# Nanobody variants against a Methanobrevibacter glutaredoxin

The target was glutaredoxin from Methanobrevibacter.

Target sequence: MVVKVEVFTSDSCPHCPAAVNVANEAKEVLGDAADIIVCNIASEENRQKAIDLGIMAVPTIAINDEVAFVGAPALDELVNKVKSLI

Starting nanobody, numbered sequentially along the chain: EVQLVESGGGLVQPGGSLTLSCAASGFSISDFILAWYRQAPGKKRELVAGIDFGGEEFYMDSVKGRFTISRDNAKNSVYLQMNSLRAEDTAVYYCAAAEYERGRWVYYWGQGTLVTVSS

Folding the sequences together gives this model.
């Protein structure tokens, strides 16, 4: 079962590169078990998706359509959360 | 001590209007992202409207054109103007503020104010 990891970002988000970096590192650890998607809210589709998920701030990471981290987590926090859902 | 106190809830007829207020103390709202959430009985809490550091407003689809979020930094307060109210808008409304600290968003919540839309 592939775990969907969505990293919500924006164009003017100084803390978003850290969250993207952690997600990319987690992908290296998890391989095919995780699907990493960067959702930039400059797109109206992604902005509405963020609102529908209750996300008011970026960076925020949603896992399988539920908010899991509000900010840039540590690598092992993200990896462990994904592993708990496999 | 960070506090958010909502007020302005009540009973209103469909099609009516209501203004919610949220008074903040213990912090300056100018440094925070601010939002209104609501929770109806038996439903998950949902984001209604928000306003970021730069004043950009965002709204859930069902309230666009009917609700307006605003803030007054001098009064340290956040408002939700609700027009054209419908029965489905009945919920407890919560004010929320978020700040970024040490790699995390820290969220603060008020206790809520009840809005009932009923004839």
């Amino acid at each position: 079962m592939v775990v969907k990891v969505e990293v919500f970002t924006s164009d003017s988000c100084p803390h978003c590169p850290a969250a993207v970096n952690v997600a990319n590192e987690a992908k290296e650890v998890l391989g095919d078990a995780a699907d990493i998607i960067v959702c930039n809210i400059a797109s109206e589709e992604n902005r509405q998706k963020a609102i529908d998920l209750g996300i008011m701030a970026v960076p925020t990471i949603a896992i399988n359509d539920e908010v899991a981290f509000v900010g840039a987590p540590a690598l092992d926090e993200l990896v462990n959360k994904v592993k708990s859902l496999i | 001590e960070v506090q958010l106190v909502e007020s302005g809830g009540g009973l209103v007829q469909p099609g009516g209007s209501l203004t919610l207020s949220c008074a903040a103390s213990g912090f300056s709202i100018s440094d925070f992202i601010l939002a209104w959430y609501r929770q109806a009985p038996g439903k998950k809490r949902e984001l209604v409207a928000g306003i970021d550091f730069g004043g950009e407003e965002f709204y859930m689809d069902s309230v666009k054109g009917r609700f307006t979020i605003s803030r007054d930094n001098a009064k340290n307060s956040v408002y939700l103007q609700m027009n054209s109210l419908r029965a489905e808008d009945t919920a407890v409304y919560y004010c929320a503020a978020a700040e970024y600290e040490r790699g995390r968003w820290v969220y603060y919540w008020g206790q809520g104010t009840l809005v009932t839309v009923s004839s």

Nothing here was measured at the bench: all structures and effects on binding were computed predictions.

## The CDR loops around target Met56 and Arg47

The first design, A98I/W105I, altered CDR3. Binder Ala98 had rested against target Met56, while Trp105 had covered target Ala57, Val58 and Val70 and hydrogen-bonded to the backbone of Val58, Pro59 and Val70. The pair was predicted to destabilize the complex severely, and no reliable binding mode emerged. Isoleucine has neither the broad ring nor the side-chain NH of tryptophan, a plausible cause, although added bulk at position 98 may also have mattered.

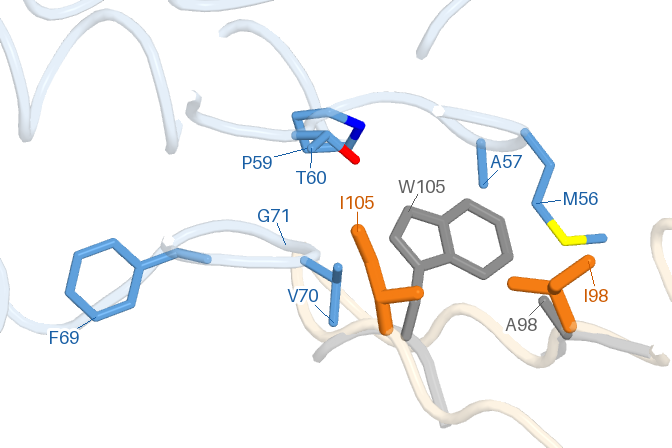
A98I/W105I laid onto the earlier design's pose, with old side chains in gray, new ones in orange, and target residues including Met56, Ala57, Pro59 and Val70 in blue. These views use one predicted model apiece and draw its polar contacts as dashes; the discussion ignores those that don't recur across predictions.

In L34V/F58V, binder Leu34 of CDR1 had only grazed target Met56, whereas Phe58 of CDR2 had lain against target Ile51 and Met56. Predicted stability was essentially unchanged, so the starting design remained the running best. Val58 made no lasting contact, and binder Glu56 and Asp61 stopped packing against target Arg47 and Gln48, respectively. The aromatic ring seemed dispensable, unless L34V compensated for its loss.

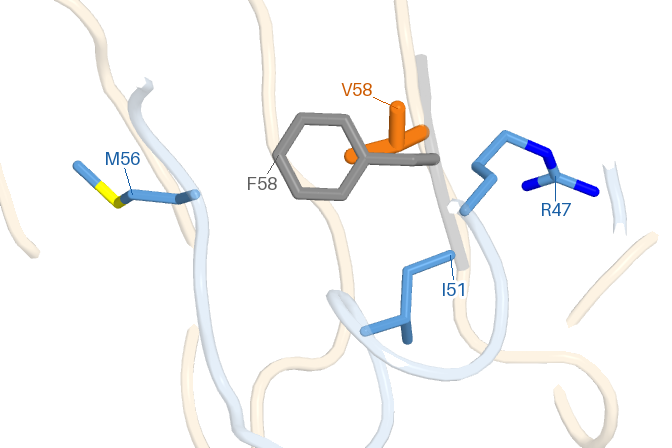
F58V beside target Arg47, Ile51 and Met56.

R102G removed a CDR3 arginine that had no persistent contact with the target. It was predicted to stabilize the complex greatly, and this design became the running best. Gly102 made no steady contact either, but binder Ala96 settled against target Met56, while binder Glu56 lost its packing with target Arg47 and binder Arg104 its salt bridge to target Glu77. Those shifts hardly explained so large a gain; perhaps glycine allowed the loop a more favorable backbone conformation.

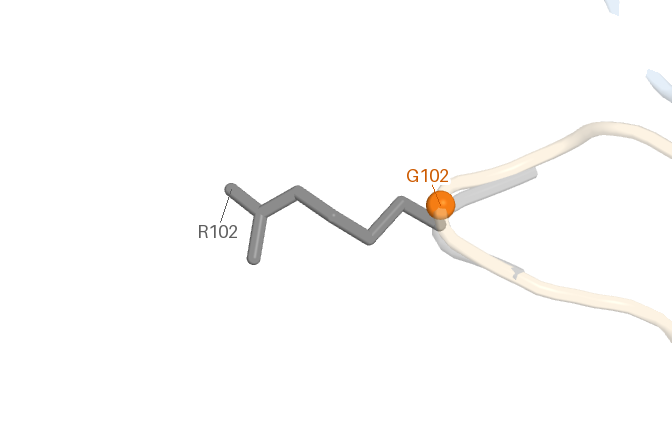
R102G, with no target residue near enough to be drawn.

Next came E56L/G103N. Binder Glu56 in CDR2 had formed a salt bridge with target Arg47, and Gly103 in CDR3 a main-chain hydrogen bond with target Ala72. The prediction was a more stable complex, and both substitutions were carried forward. Leu56 only brushed target Arg47, and Asn103 kept the main-chain bond. Binder Asp52 also lost a salt bridge to that arginine, and binder Ala96 eased away from target Met56, so the contacts offered no clear reason for the improvement.

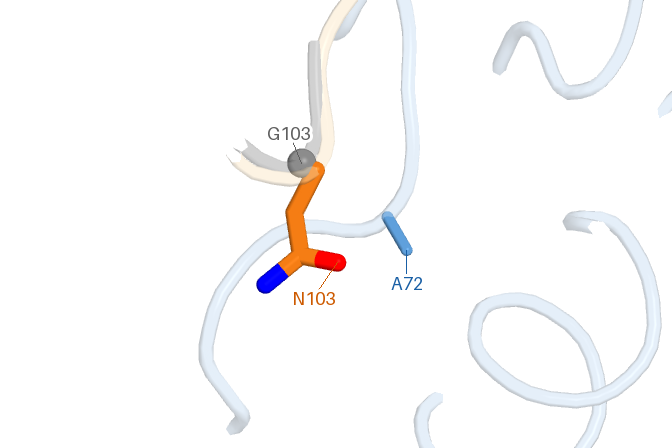
G103N next to target Ala72.

A98L/R104F put hydrophobic residues at two lightly engaged CDR3 positions. By then binder Ala98 only skimmed target Met56, and Arg104 was just within reach of target Val70 and Gly71. The complex was predicted to be far less stable, and the nanobody could not be placed with confidence. As with A98I, a larger residue at 98 may have crowded the region around target Met56, but neither substitution was tested alone.

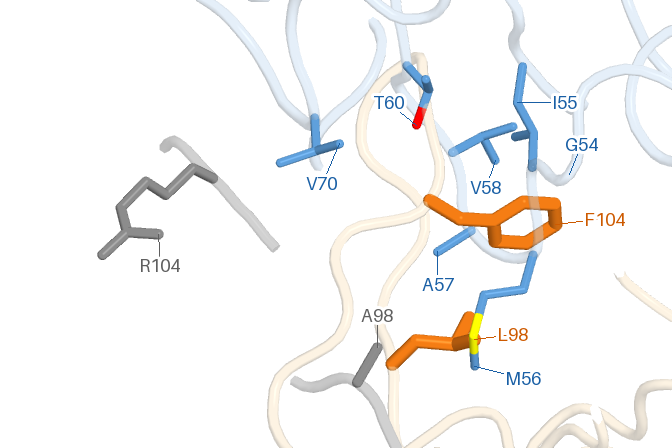
A98L/R104F laid onto the earlier design's pose, with target residues including Gly54, Met56, Val58 and Val70.

F58E exchanged the binder ring lying against target Ile51 and Met56 for a carboxylate. This alone was predicted to destabilize the complex sharply. Glu58 packed against target Arg47 and Ile51 and formed a salt bridge with the arginine, but no longer packed against Met56. Because valine had been tolerated here alongside L34V, the likelier problem was the cost of stripping water from a charge beside a hydrophobic patch, which the salt bridge apparently did not repay.

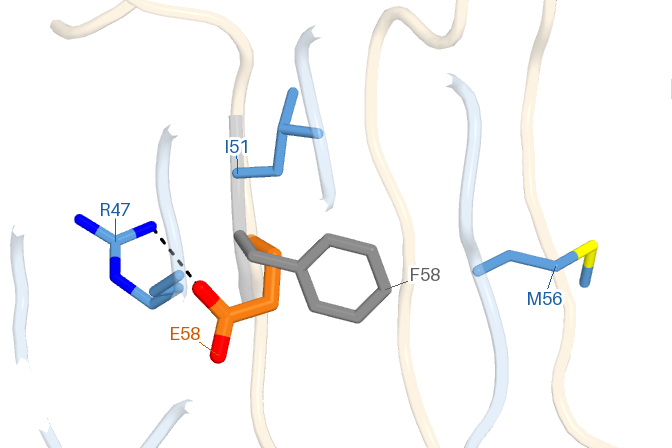
F58E with target Arg47, Ile51 and Met56.

## CDR3 along target Val70 to Ala72, and the CDR2 edge

R104T/Y107S shortened two CDR3 side chains. Binder Arg104 had made glancing contact with target Val70 and Gly71, while Tyr107 had spanned target Met56 and Val70. A large loss of stability was predicted, with no dependable docked structure. Serine is too short to bridge those hydrophobic side chains as tyrosine did, which may account for the result, though a contribution from R104T could not be excluded.

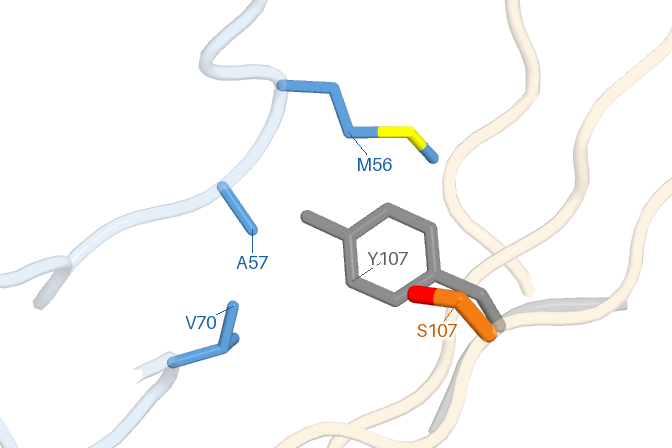
Y107S near target Met56, Ala57 and Val70.

With L56E/N103K, glutamate returned in place of binder Leu56, which had lightly touched target Arg47, and lysine replaced Asn103, whose backbone bonded to target Ala72. Together they were predicted to destabilize the complex. Glu56 regained its salt bridge and Lys103 retained the backbone bond, but framework Lys64 lost its salt bridge to target Glu44. Restoring the ion pair with target Arg47 was evidently not enough, and either substitution could have been responsible.

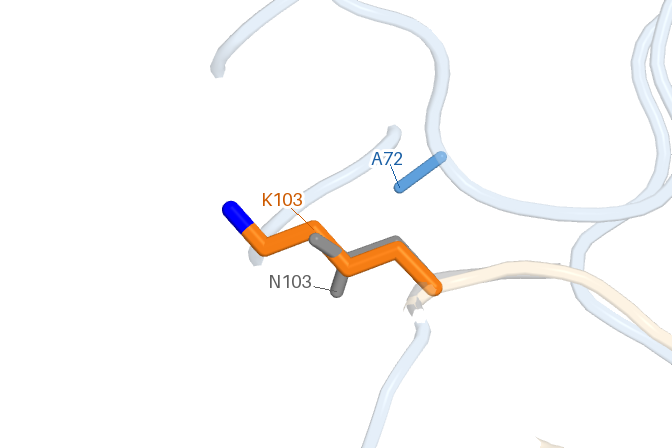
N103K alongside target Ala72.

F58W/A96L enlarged two binder residues near target Met56: Phe58, which had leaned on it and on target Ile51, and Ala96, which had scarcely reached it. The modelled complex was heavily destabilized, and its geometry was too uncertain to assign contacts. There may have been too little room around the methionine for one or both of the larger side chains.

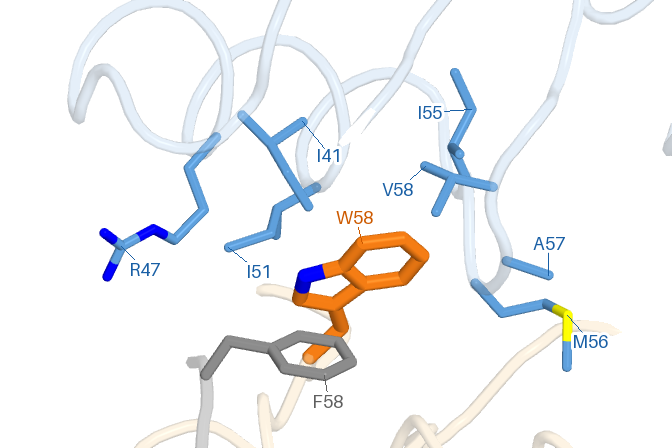
F58W among target residues including Arg47, Ile51, Ile55 and Met56.

The following design was L34I/Y100A. Binder Leu34 had been marginal to target Met56, whereas Tyr100 in CDR3 had fitted against target His15, Pro59 and Gly71. Predicted stability fell steeply, and no trustworthy pose was found. Loss of the tyrosine ring seemed the likelier cause, since aromatic faces pack well against proline and histidine, but the milder change at 34 was not tested separately.

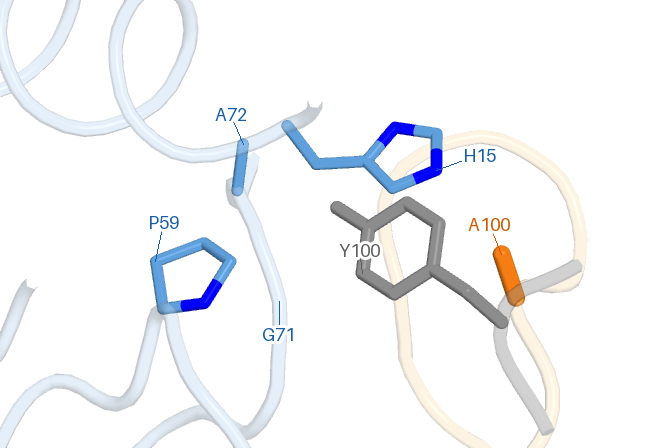
Y100A with target His15, Pro59, Gly71 and Ala72.

Y107N changed only the binder tyrosine that lay across target Met56 and Val70. It was predicted to destabilize the complex greatly, leaving the binding mode unresolved. This isolated the importance of Tyr107 and agreed with the earlier serine design: a short polar side chain probably could not cover that hydrophobic surface.

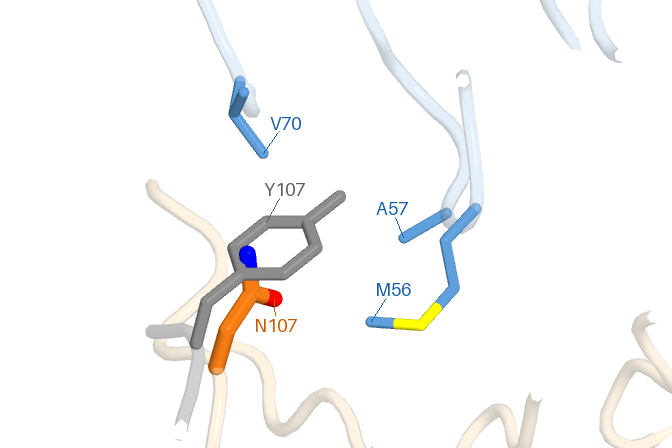
Y107N beside target Met56, Ala57 and Val70.

Y100Q/W105R replaced two CDR3 aromatics with flexible polar residues. Binder Tyr100 had contacted target His15, Pro59 and Gly71, and Trp105 had combined packing and hydrogen bonding along target Ala57 to Pro59 and Val70. The result was a much less stable predicted complex, with no convincing placement of the nanobody. Glutamine and arginine can both donate hydrogen bonds, so donors alone seemed unable to stand in for the shape of one or both rings.

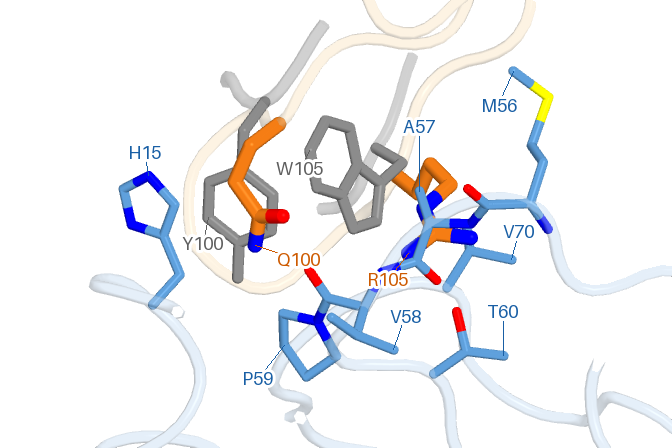
Y100Q/W105R laid onto the earlier design's pose, with target residues including His15, Val58, Pro59 and Val70.

## CDR1 and the tip of CDR3

I33V/L34D altered neighbors in CDR1. Binder Ile33 had packed against target Met56 and Ala57, and Leu34 had only just met Met56. The pair was predicted to stabilize the complex and was carried into the running best. Val33 kept the methionine contact but not the alanine one, Asp34 stayed peripheral, and the side chain of binder Asn103 gained a hydrogen bond to the backbone of target Ala72. A small change in how CDR3 was seated might explain this, though neither substitution could be credited alone.

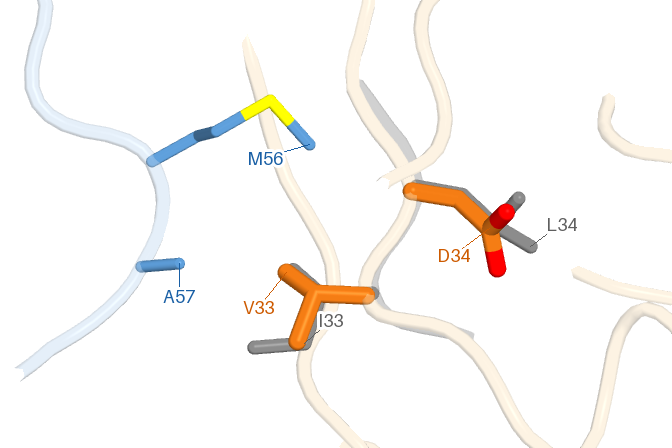
I33V/L34D near target Met56 and Ala57.

V33I/N103F restored isoleucine at binder Val33, which touched target Met56, and replaced Asn103, now bonded to target Ala72 through both main chain and side chain. A strong destabilization was predicted. Ile33 recovered its contact with target Ala57, but Phe103 held only the main-chain bond, and binder Tyr100 lost its own hydrogen bond to the backbone of target Ala72. The thinning of that polar network offered one explanation, and reversing I33V may have added to it.

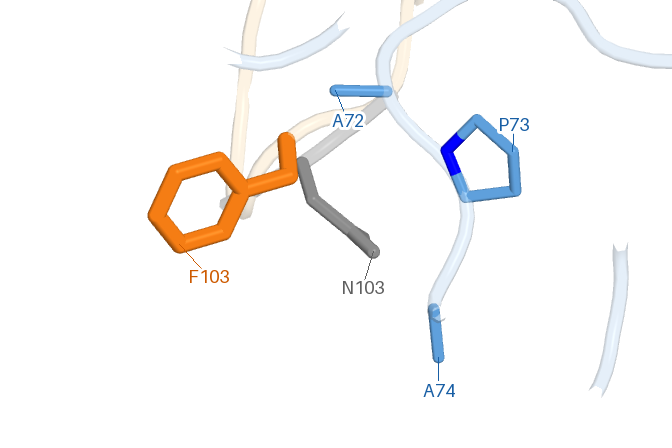
N103F with target Ala72, Pro73 and Ala74.

In A96I/N103H, the old binder residues were Ala96, again nestled against target Met56, and Asn103, bonded to target Ala72. This design was predicted to be far less stable in complex, and its contacts could not be read reliably. It echoed the design containing A96L, suggesting limited space at 96, although both carried another substitution that could have done the damage.

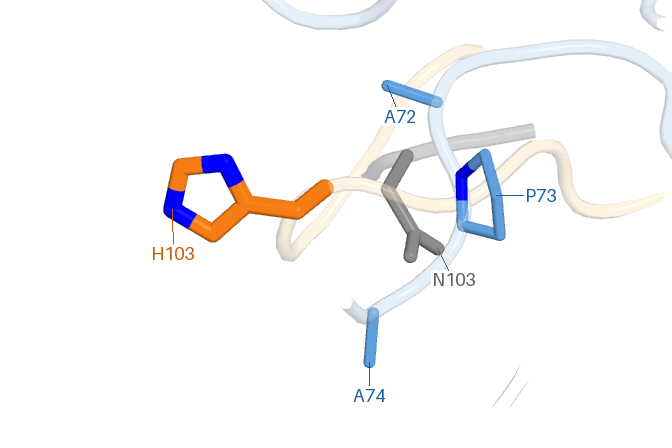
N103H beside target Ala72, Pro73 and Ala74.

N103V, on its own, swapped the binder amide that bonded to target Ala72 for a branched hydrocarbon. It was predicted to destabilize the complex. Val103 preserved the main-chain bond, but the side-chain bond disappeared, as did the one from binder Tyr100 to the same alanine. The position appeared to prefer a compact polar group able to reach the target's backbone.

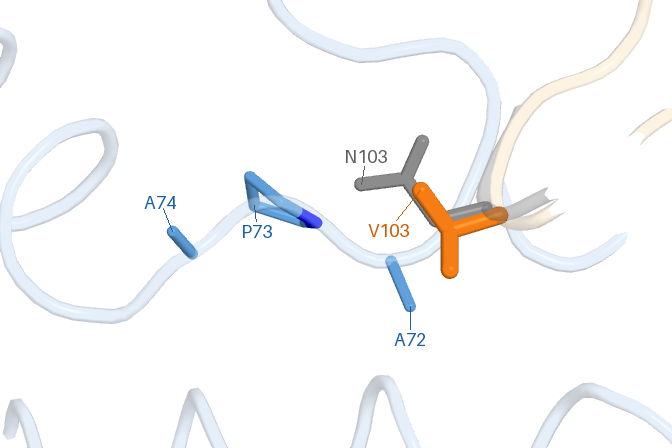
N103V next to target Ala72, Pro73 and Ala74.

N103G brought back the starting glycine, removing the binder side chain that reached target Ala72. Here too the computed complex lost stability. Gly103 kept the main-chain bond, and no other contacts were lost elsewhere. This was the cleanest sign that asparagine itself helped in this background, probably through its side-chain hydrogen bond and perhaps by making the loop less floppy.

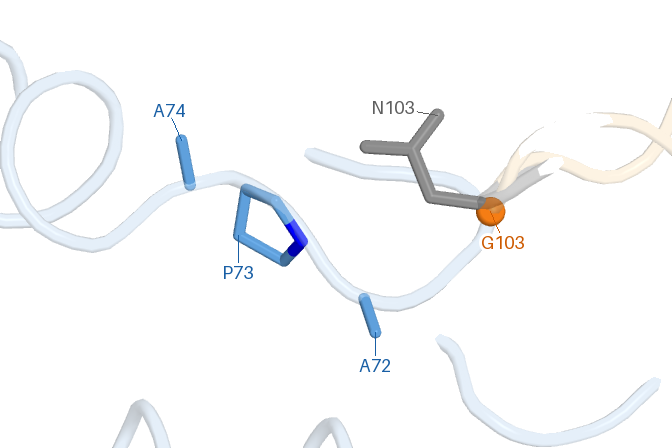
N103G with target Ala72, Pro73 and Ala74.

R104Q/W105V changed binder Arg104, at the fringe of target Val70 and Gly71, and Trp105, which had packed against target Ala57, Val58 and Val70 while bonding to the nearby backbone. The substitutions were predicted to destabilize the complex severely. Gln104 grazed target Val70, and Val105 sat against target Val70 and Gly71 without any of the tryptophan's hydrogen bonds. Binder Ala98 closed on target Met56, while binder Tyr100 left target Pro59, Gly71 and Ala72 to pack and hydrogen-bond at Val58. The tyrosine seemed to have moved into the vacated space at the expense of its own site.

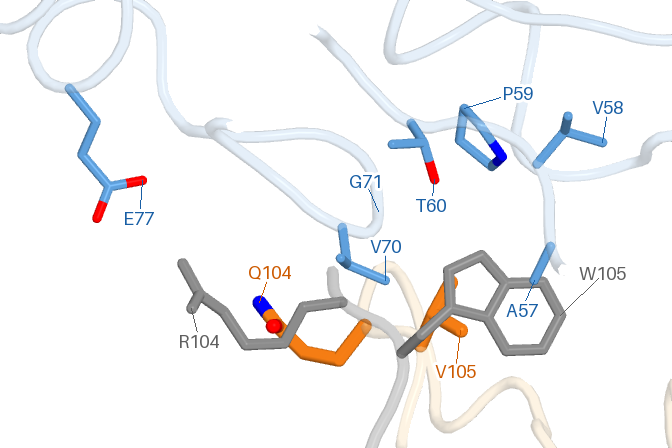
R104Q/W105V among target residues including Val58, Pro59, Val70 and Gly71.

## The whole interface

The best design overall carried I33V/L34D/E56L/R102G/G103N. It was predicted to form a much more stable complex than the starting nanobody, and its interface was modelled with confidence.

Final sequence: EVQLVESGGGLVQPGGSLTLSCAASGFSISDFVDAWYRQAPGKKRELVAGIDFGGLEFYMDSVKGRFTISRDNAKNSVYLQMNSLRAEDTAVYYCAAAEYEGNRWVYYWGQGTLVTVSS

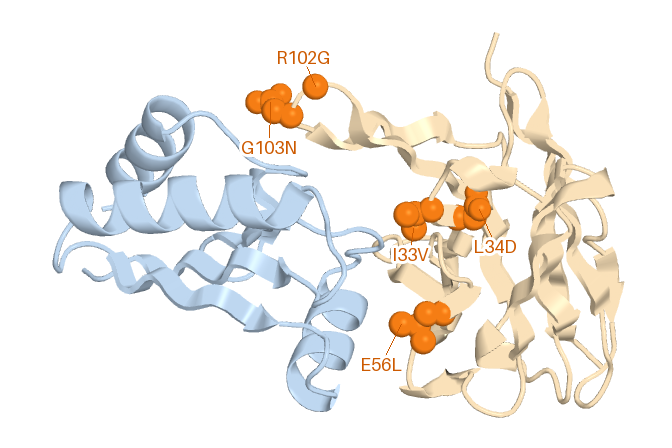
The whole final complex, with the target in pale blue, the binder in pale orange, and side chains that differ from the start as orange spheres.

The predictions favored a hydrophobic enclosure for target Met56, built from binder Val33, Ala35, Tyr37, Leu47, Phe58, Ala96 and Tyr107. Framework residues also took part in other ways, although none was varied: Tyr37 bonded to the backbone of target Gly54, Asp61 met target Gln48, and Lys64 paired with target Glu44.

In CDR3, they favored aromatics at 100, 105 and 107, covering target His15, Met56 to Pro59, Val70 and Gly71, with Tyr100 and Trp105 also bonding to the target's backbone. The evidence was direct for Tyr107 and came from paired substitutions for the other two. At the loop tip, the preferred residues were glycine at 102 and asparagine at 103, whose amide reached target Ala72.

Predicted stability suffered in designs that replaced those aromatics, enlarged binder Ala96 or Ala98 (always alongside another substitution), or put glutamate at binder position 58. Salt bridges to target Arg47 were a poor guide: the predictions favored close hydrophobic fit and hydrogen bonds to the target's backbone over added charge pairs.